Target, a bacterial kinase inhibitor: MLKEPSLKLESPEFLSGTPIPSRYTCDGKNVNPPLEISNVAPGMVSFALIMDDPDAPGGIWTHWVKWNIPPETRVIKEGEEPKGVSGKGSSESSKYDGPCPPRGHPHRYVFKLYALDIILALPEGGSRNELEEALAGHVLQETETCRALRTLIAVG

Starting nanobody (each chain is numbered sequentially): DVQLVESGGGLVQPGGSLRLSCAASGFTDSSAVMGWFRQAPGKEREFIGGIISSVDMIYYAVSVKGRFTISRDNSKNTLYLQMNSLRPEDTAVYYCAADTSGKGISLKTADYWGQGTLVTVSS

A model of the two together, with the target as the first chain:
Amino acid sequence: MLKEPSLKLESPEFLSGTPIPSRYTCDGKNVNPPLEISNVAPGMVSFALIMDDPDAPGGIWTHWVKWNIPPETRVIKEGEEPKGVSGKGSSESSKYDGPCPPRGHPHRYVFKLYALDIILALPEGGSRNELEEALAGHVLQETETCRALRTLIAVG
Amino acid sequence: DVQLVESGGGLVQPGGSLRLSCAASGFTDSSAVMGWFRQAPGKEREFIGGIISSVDMIYYAVSVKGRFTISRDNSKNTLYLQMNSLRPEDTAVYYCAADTSGKGISLKTADYWGQGTLVTVSS
């Protein structure tokens, strides 16, 4: 059996399963981390990117929503939003809105990247749910859940 | 009715250039996404590039980025494909396509297609 590499999203600034540096959170500059994309299959025409906190008290909290990211994109630089169309996260921000977890349980922050066979018509300002509806049936690859896996609130 | 008419195909030598046009008519709402596709002999139709009118962003397949340029003349409802540095592998029938349903442009969602124009790059 041949094992084919799958779409990969990683950051040079943290490993999956490790805390997000404070620079990318409300305790710091609150800018997007650098991200690197690899193992992209041929035939895809756009990316979509969602960052969620599934551990938020009121249900999933969405921190970043982007689509129609150009298919040649391999590097998203720190503090530089990728080209594409911006949706609104749960705070109604059209930009990366970094982790700001309350005291208590550590939260997981999940970056998920989709490689799509479509250029979406979804207008700017769409929600996470609208994006998920729009991309259904068009996903060629998705990440295996690139996690910034724990933001530990270790308040003394 | 929406109609898409391609023109500009022909025979060109490797390294040459060619400009395709897609005249569009019949659009009543400008939410449509338009793009170019091609189908080489014995291969599946593939996306080349497209434009989203609402944000004026242009997208290219990786295989043609840097060599092909998409532009639009809104006054004429015409989409262009400028093809430079042509290679034998670019030989294909080129199609203009549109999605008017508001979902986006893909092989699955394109609801209007032109007749196609043949580009032959001989070597």
């Amino acid at each position: 059996m041949l094992k084919e590499p799958s779409l990969k999203l990683e950051s040079p600034e943290f490993l999956s399963g490790t805390p997000i540096p404070s620079r990318y959170t409300c305790d710091g500059k609150n800018v997007n981390p650098p991200l690197e994309i690899s193992n992209v299959a041929p035939g895809m025409v756009s990316f979509a990117l969602i960052m969620d906190d599934p551990d938020a008290p009121g249900g999933i909290w969405t921190h970043w929503v982007k689509w129609n990211i150009p298919p040649e994109t391999r590097v998203i630089k720190e503090g530089e939003e990728p080209k594409g169309v911006s949706g609104k996260g749960s705070s109604e921000s059209s930009k990366y809105d970094g982790p700001c977890p309350p005291r208590g349980h550590p939260h997981r922050y999940v970056f998920k990247l989709y490689a799509l066979d479509i250029i979406l018509a979804l207008p700017e300002g769409g929600s996470r749910n609208e994006l998920e509806e729009a991309l259904a049936g068009h996903v060629l690859q998705e990440t295996e859940t690139c996690r910034a896996l724990r933001t530990l609130i270790a308040v003394g | 009715d929406v109609q898409l008419v391609e023109s500009g195909g022909g025979l060109v030598q490797p390294g040459g250039s060619l400009r395709l046009s897609c005249a569009a008519s019949g659009f009543t709402d400008s939410s449509a996404v338009m793009g170019w596709f091609r189908q080489a002999p014995g291969k599946e139709r593939e996306f080349i590039g497209g434009i989203i009118s609402s944000v004026d962003m242009i997208y290219y397949a990786v295989s043609v980025k840097g060599r092909f340029t998409i532009s639009r003349d809104n006054s004429k409802n015409t989409l262009y494909l400028q093809m430079n540095s042509l290679r034998p592998e670019d030989t294909a029938v080129y199609y203009c396509a549109a999605d008017t349903s508001g979902k986006g442009i893909s092989l699955k969602t394109a609801d209007y297609w032109g007749q196609g124009t043949l580009v032959t790059v001989s070597s």

Nothing here rests on measurement, as every structure and every effect on binding is predicted.

## K108G and T109M

The predicted change in binding for K108G with T109M is a large decrease. In the starting binder's CDR3, Lys108 forms a salt bridge with target Asp117, hydrogen bonds to the backbone of target Gly137 and rests against target His138, while Thr109 leans on target Ile118. The mutant cannot be placed reliably on the target, so its contacts are unknown, and neither replacement can be blamed alone. The starting design remains the current lead.

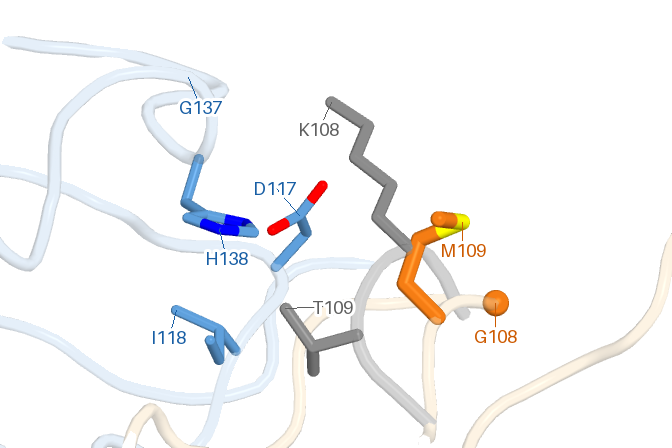
K108G and T109M laid onto the earlier design's pose, with old side chains gray, new ones orange, and target Asp117, Ile118, Gly137 and His138 blue. Dashes in these pictures mark polar contacts in a single prediction; the text goes by what most predictions agree on, which may be fewer bonds.

## G104Y

With G104Y, predicted binding weakens sharply. Binder Gly104, in CDR3, only grazes the target loop running from Ile118 to Ala121, and the tyrosine mutant has no dependable binding mode. Glycine probably lets the two backbones approach closely, leaving no room for an aromatic ring.

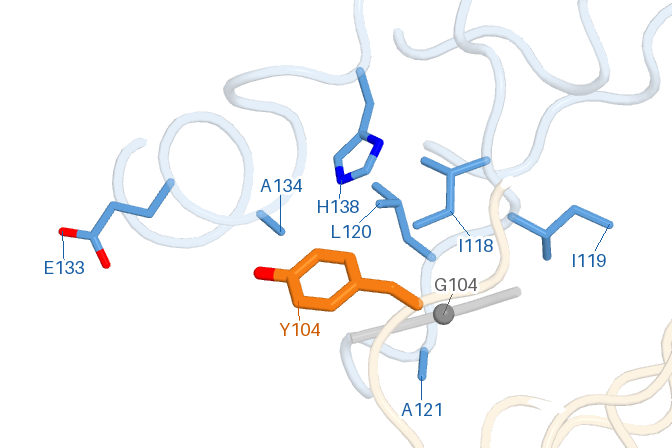
G104Y beside target Ile118 to Ala121, Glu133, Ala134 and His138.

## S106T

Mutant S106T has greatly diminished predicted binding. Binder Ser106, also in CDR3, sits against target Ile118, whereas with threonine the arrangement of the complex becomes uncertain. Threonine keeps the hydroxyl and adds only a methyl group, which suggests that this spot is too tight for a branch next to the backbone.

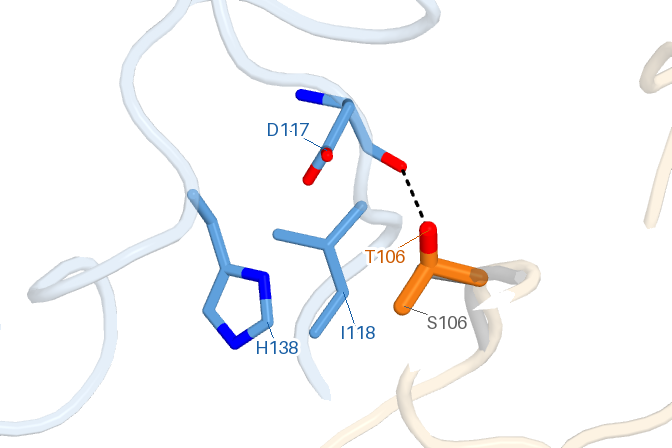
S106T with target Asp117, Ile118 and His138.

## V33I

For V33I, the computed change in binding is essentially none. Either side chain at this CDR1 position lies against target Ala121. Elsewhere, binder Ile52 picks up a contact with the same alanine, and binder Tyr59 trades its hydrogen bond to the backbone of target Asn68 for another to that residue. These adjustments bring no net benefit, so valine stays.

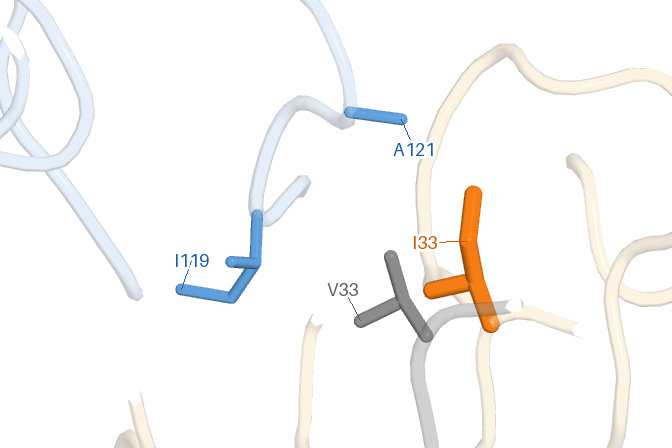
V33I near target Ile119 and Ala121.

## T109N

With T109N, modelled binding weakens. Binder Thr109 rests on target Ile118, but asparagine hardly reaches it. The likely cause is the loss of threonine's methyl group, which suits a hydrocarbon neighbour better than a polar amide does.

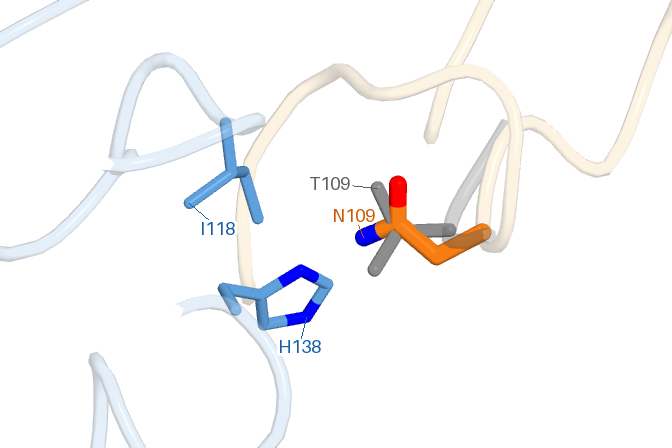
T109N next to target Ile118 and His138.

## Y59Q and K108T

The mutant combining Y59Q and K108T shows enhanced predicted binding. In CDR2, Tyr59 hydrogen bonds to the backbone of target Asn68 and contacts both that residue and target Ile119. Binder Gln59 instead bonds to the backbone of target Val45 and lies against target Pro71 and Ile119, a position that its slimmer, flexible side chain may reach more easily.

In CDR3, Thr108 gives up lysine's salt bridge to target Asp117 and hydrogen bond to target Gly137, and only brushes target His138. Those interactions appear dispensable in this combination, although the mutant does not separate the two effects. Both replacements are carried into the current lead.

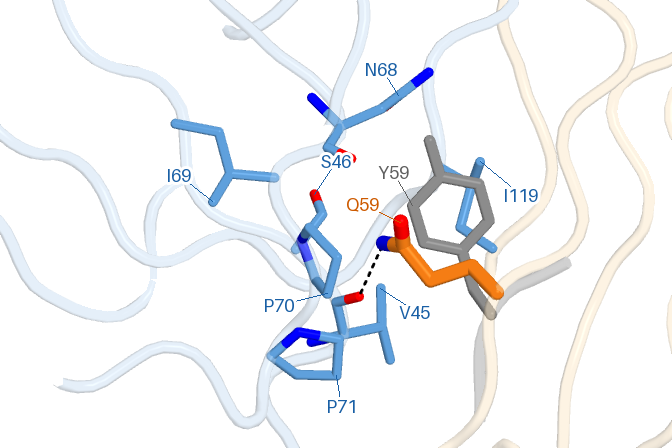
Y59Q among target Val45, Ser46, Asn68 to Pro71, and Ile119.

## K103V

The expected change in binding for K103V is negligible. Lysine and valine at this CDR3 position make the same backbone-to-backbone hydrogen bond with target Ala121. That bond uses no side-chain atoms, which probably explains why the charge matters little. The current lead keeps lysine.

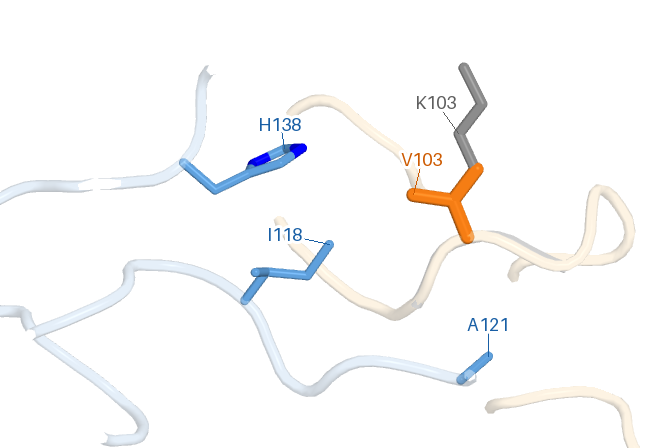
K103V with target Ile118, Ala121 and His138.

## V33Y and G104I

With V33Y and G104I together, predicted binding weakens severely. In the current lead, Val33 only skims target Ala121, and Gly104 lightly touches target Ile118 to Ala121. No trustworthy complex emerges for the mutant. Crowding at binder position 104 would agree with G104Y, but the larger ring at position 33 could also contribute.

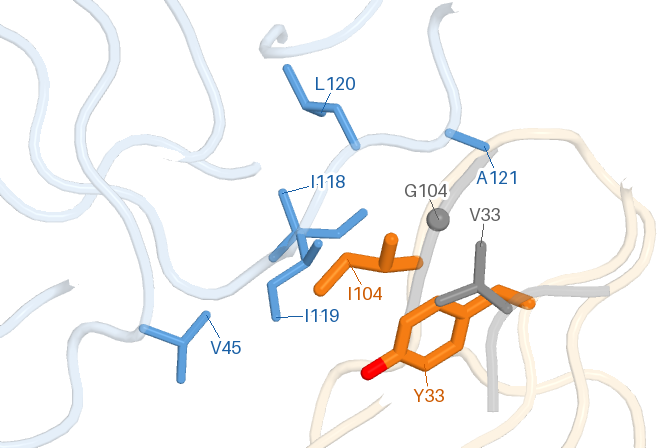
V33Y and G104I with target Val45 and Ile118 to Ala121.

## K103I

In mutant K103I, computed target binding is preserved. The main-chain hydrogen bond to target Ala121 survives, and isoleucine adds no new contact. As with valine, a hydrophobic side chain seems to find nothing useful here, and the replacement is not kept.

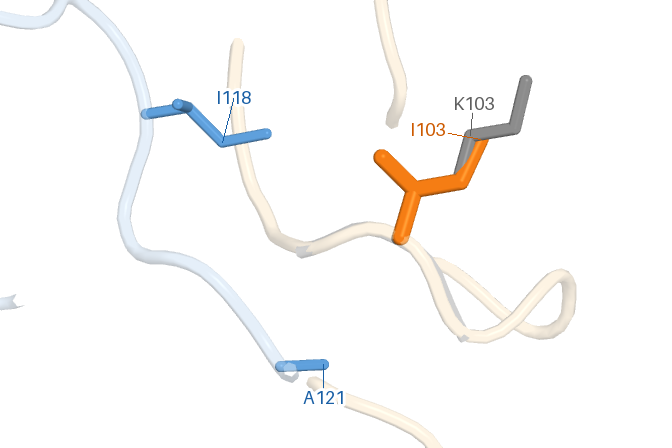
K103I beside target Ile118 and Ala121.

## V55W

For V55W, predicted binding shows no real change. Binder Val55, in CDR2, touches target Val85, while tryptophan lies against target Ala121, Leu122 and Pro123. The large ring trades one nonpolar patch for another, and the cost of fitting it may offset the wider contact. The current lead is unchanged.

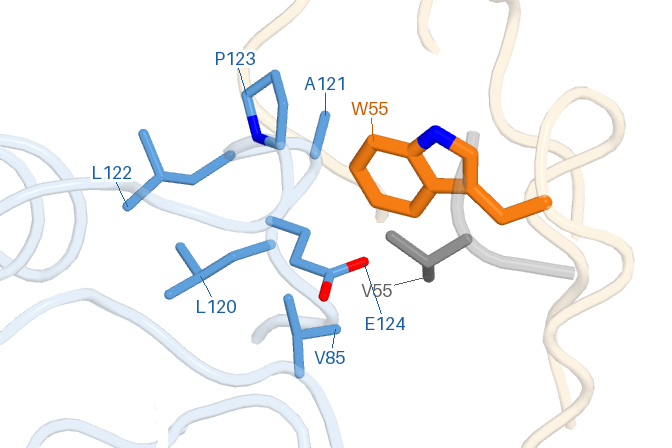
V55W with target Val85 and Leu120 to Glu124.

## G104E

With G104E, modelled binding weakens greatly. Binder Gly104 lies lightly along target Ile118 to Ala121, and the glutamate mutant cannot be positioned with confidence. Glutamate would bring both bulk and charge to a nonpolar stretch, and it may also disfavor a backbone shape that glycine adopts easily.

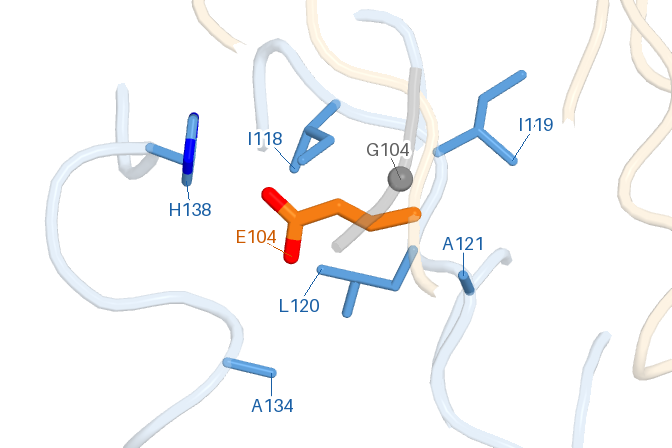
G104E laid onto the earlier design's pose, with target Ile118 to Ala121, Ala134 and His138.

## G50L and I105V

The mutant carrying G50L and I105V has much diminished predicted binding. Both binder positions face target Ile119: Gly50 in CDR2 just reaches it, and Ile105 in CDR3 shares a backbone hydrogen bond with it. The mutant's contacts are too uncertain to read. Leucine may overfill the space that glycine leaves, but the effect of shortening residue 105 cannot be separated from this.

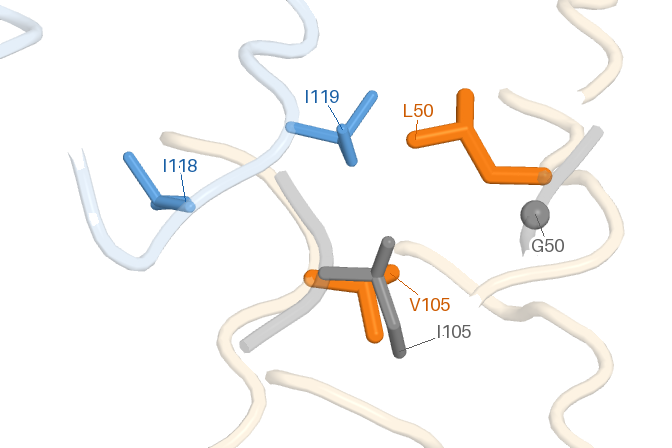
G50L and I105V around target Ile118 and Ile119.

## G104Y in the Gln59, Thr108 background

The predicted change in binding for G104Y, now made in the current lead, is a large decrease. Glycine's light contact with target Ile118 to Ala121 again gives way to an unresolved binding mode. The replacements at binder positions 59 and 108 do not rescue tyrosine, which points to a local constraint.

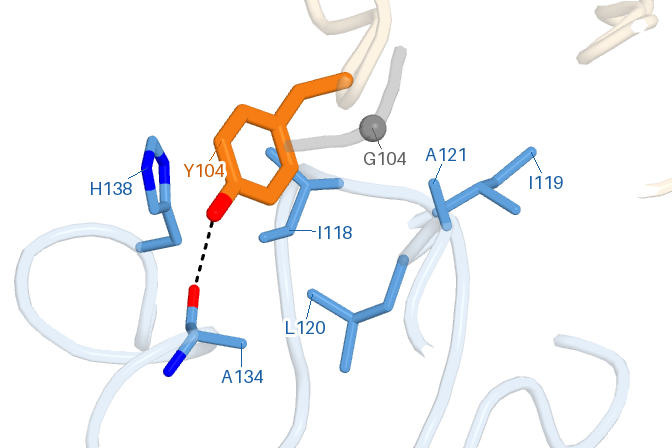
G104Y with target Ile118 to Ala121, Ala134 and His138.

## I105L

With I105L, computed binding improves. Both residues make the same backbone-to-backbone hydrogen bond with target Ile119, so the contacts do not explain the gain. One possibility is that moving the branch one carbon away from the main chain lets CDR3 settle more comfortably. Leu105 joins the current lead.

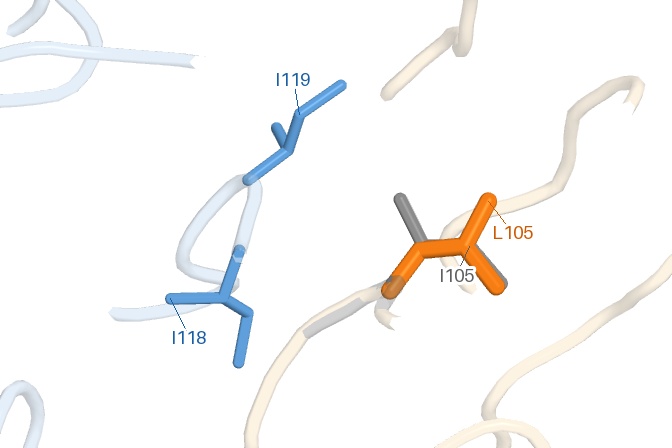
I105L beside target Ile118 and Ile119.

## V55L

Mutant V55L shows enhanced predicted binding. In the current lead, Val55 no longer has a consistent target contact. Leucine reaches target Ala121 and Pro123, and binder Leu105 now also nestles against target Ile119. Leucine seems long enough to meet the nonpolar patch without tryptophan's bulk, although the two are tested in different backgrounds. Leu55 is carried forward.

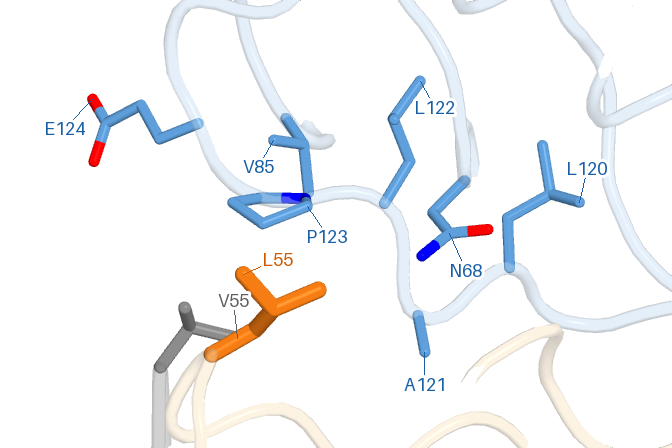
V55L with target Asn68, Val85 and Leu120 to Glu124.

## Q59Y

For Q59Y, the expected change in binding is a decrease. Tyrosine hydrogen bonds to the target backbone at Asn68 instead of Val45, and it contacts target Asn68 and Pro70 instead of Pro71 while still touching Ile119. Binder Met57 also loses contact with target Asn68 and Val85, and binder Leu105 stops packing against target Ile119, so the ring may be displacing its neighbours. This single reversal supports a benefit from Gln59 itself, which stays.

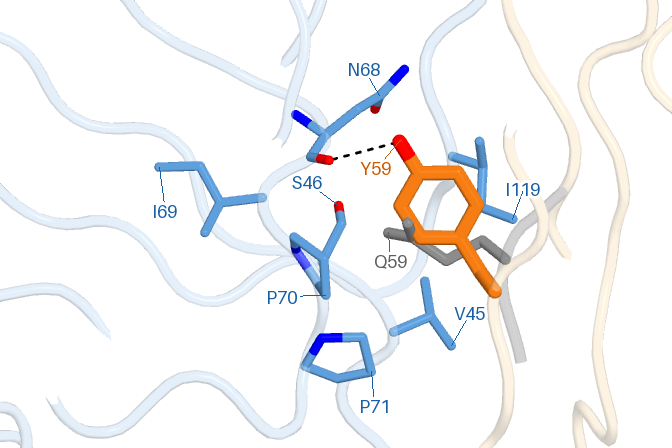
Q59Y among target Val45, Ser46, Asn68 to Pro71, and Ile119.

## G102Y

With G102Y, predicted binding holds steady. Both glycine and tyrosine at this CDR3 position only graze target Ala121, although binder Ile52 gains a contact with that residue. Unlike position 104, this site seems to have room for a ring but little for it to grip. The current lead keeps glycine.

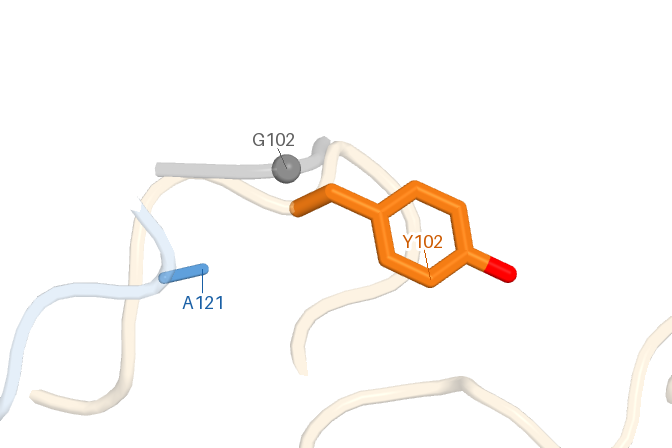
G102Y near target Ala121.

## What the predictions favor

The best design overall carries V55L, Y59Q, I105L and K108T. It is predicted to bind far better than the start, and its interface is modelled with confidence.

Final nanobody: DVQLVESGGGLVQPGGSLRLSCAASGFTDSSAVMGWFRQAPGKEREFIGGIISSLDMIQYAVSVKGRFTISRDNSKNTLYLQMNSLRPEDTAVYYCAADTSGKGLSLTTADYWGQGTLVTVSS

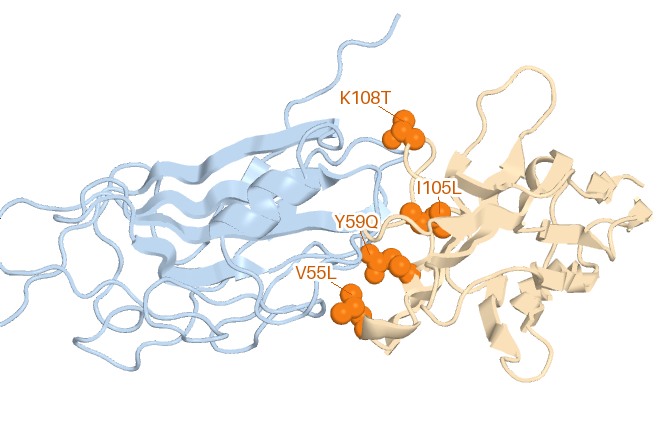
The whole final complex, with the target pale blue, the binder pale orange and the side chains that differ from the start as orange spheres.

The modelled interface centres on the target's nonpolar loop from Ile118 to Pro123. Binder residues 103 and 105 hold it through backbone hydrogen bonds to target Ala121 and Ile119, respectively. Position 103 accepts lysine, valine or isoleucine, while 105 favors leucine over isoleucine. Binder Phe47 and Ile52 also cover target Ile119. From the framework, Val62 meets target Pro71 and Glu72, and Lys65 forms a salt bridge with that glutamate, although none of these supporting residues is varied.

In CDR2, the predictions favor a medium-sized aliphatic side chain, leucine, at 55 to reach target Ala121 and Pro123. They prefer glutamine to tyrosine at 59, where it bonds to the backbone of target Val45 while binder Met57 lies against target Asn68, Gly84 and Val85.

In CDR3, they favor keeping Gly104 and the small, unbranched Ser106, with threonine rather than asparagine at 109. A salt bridge from position 108 appears optional. Every side chain tried at 104 is best avoided, as are the pairs G50L with I105V and K108G with T109M, and extra bulk at binder positions 33 and 102 brings no predicted gain.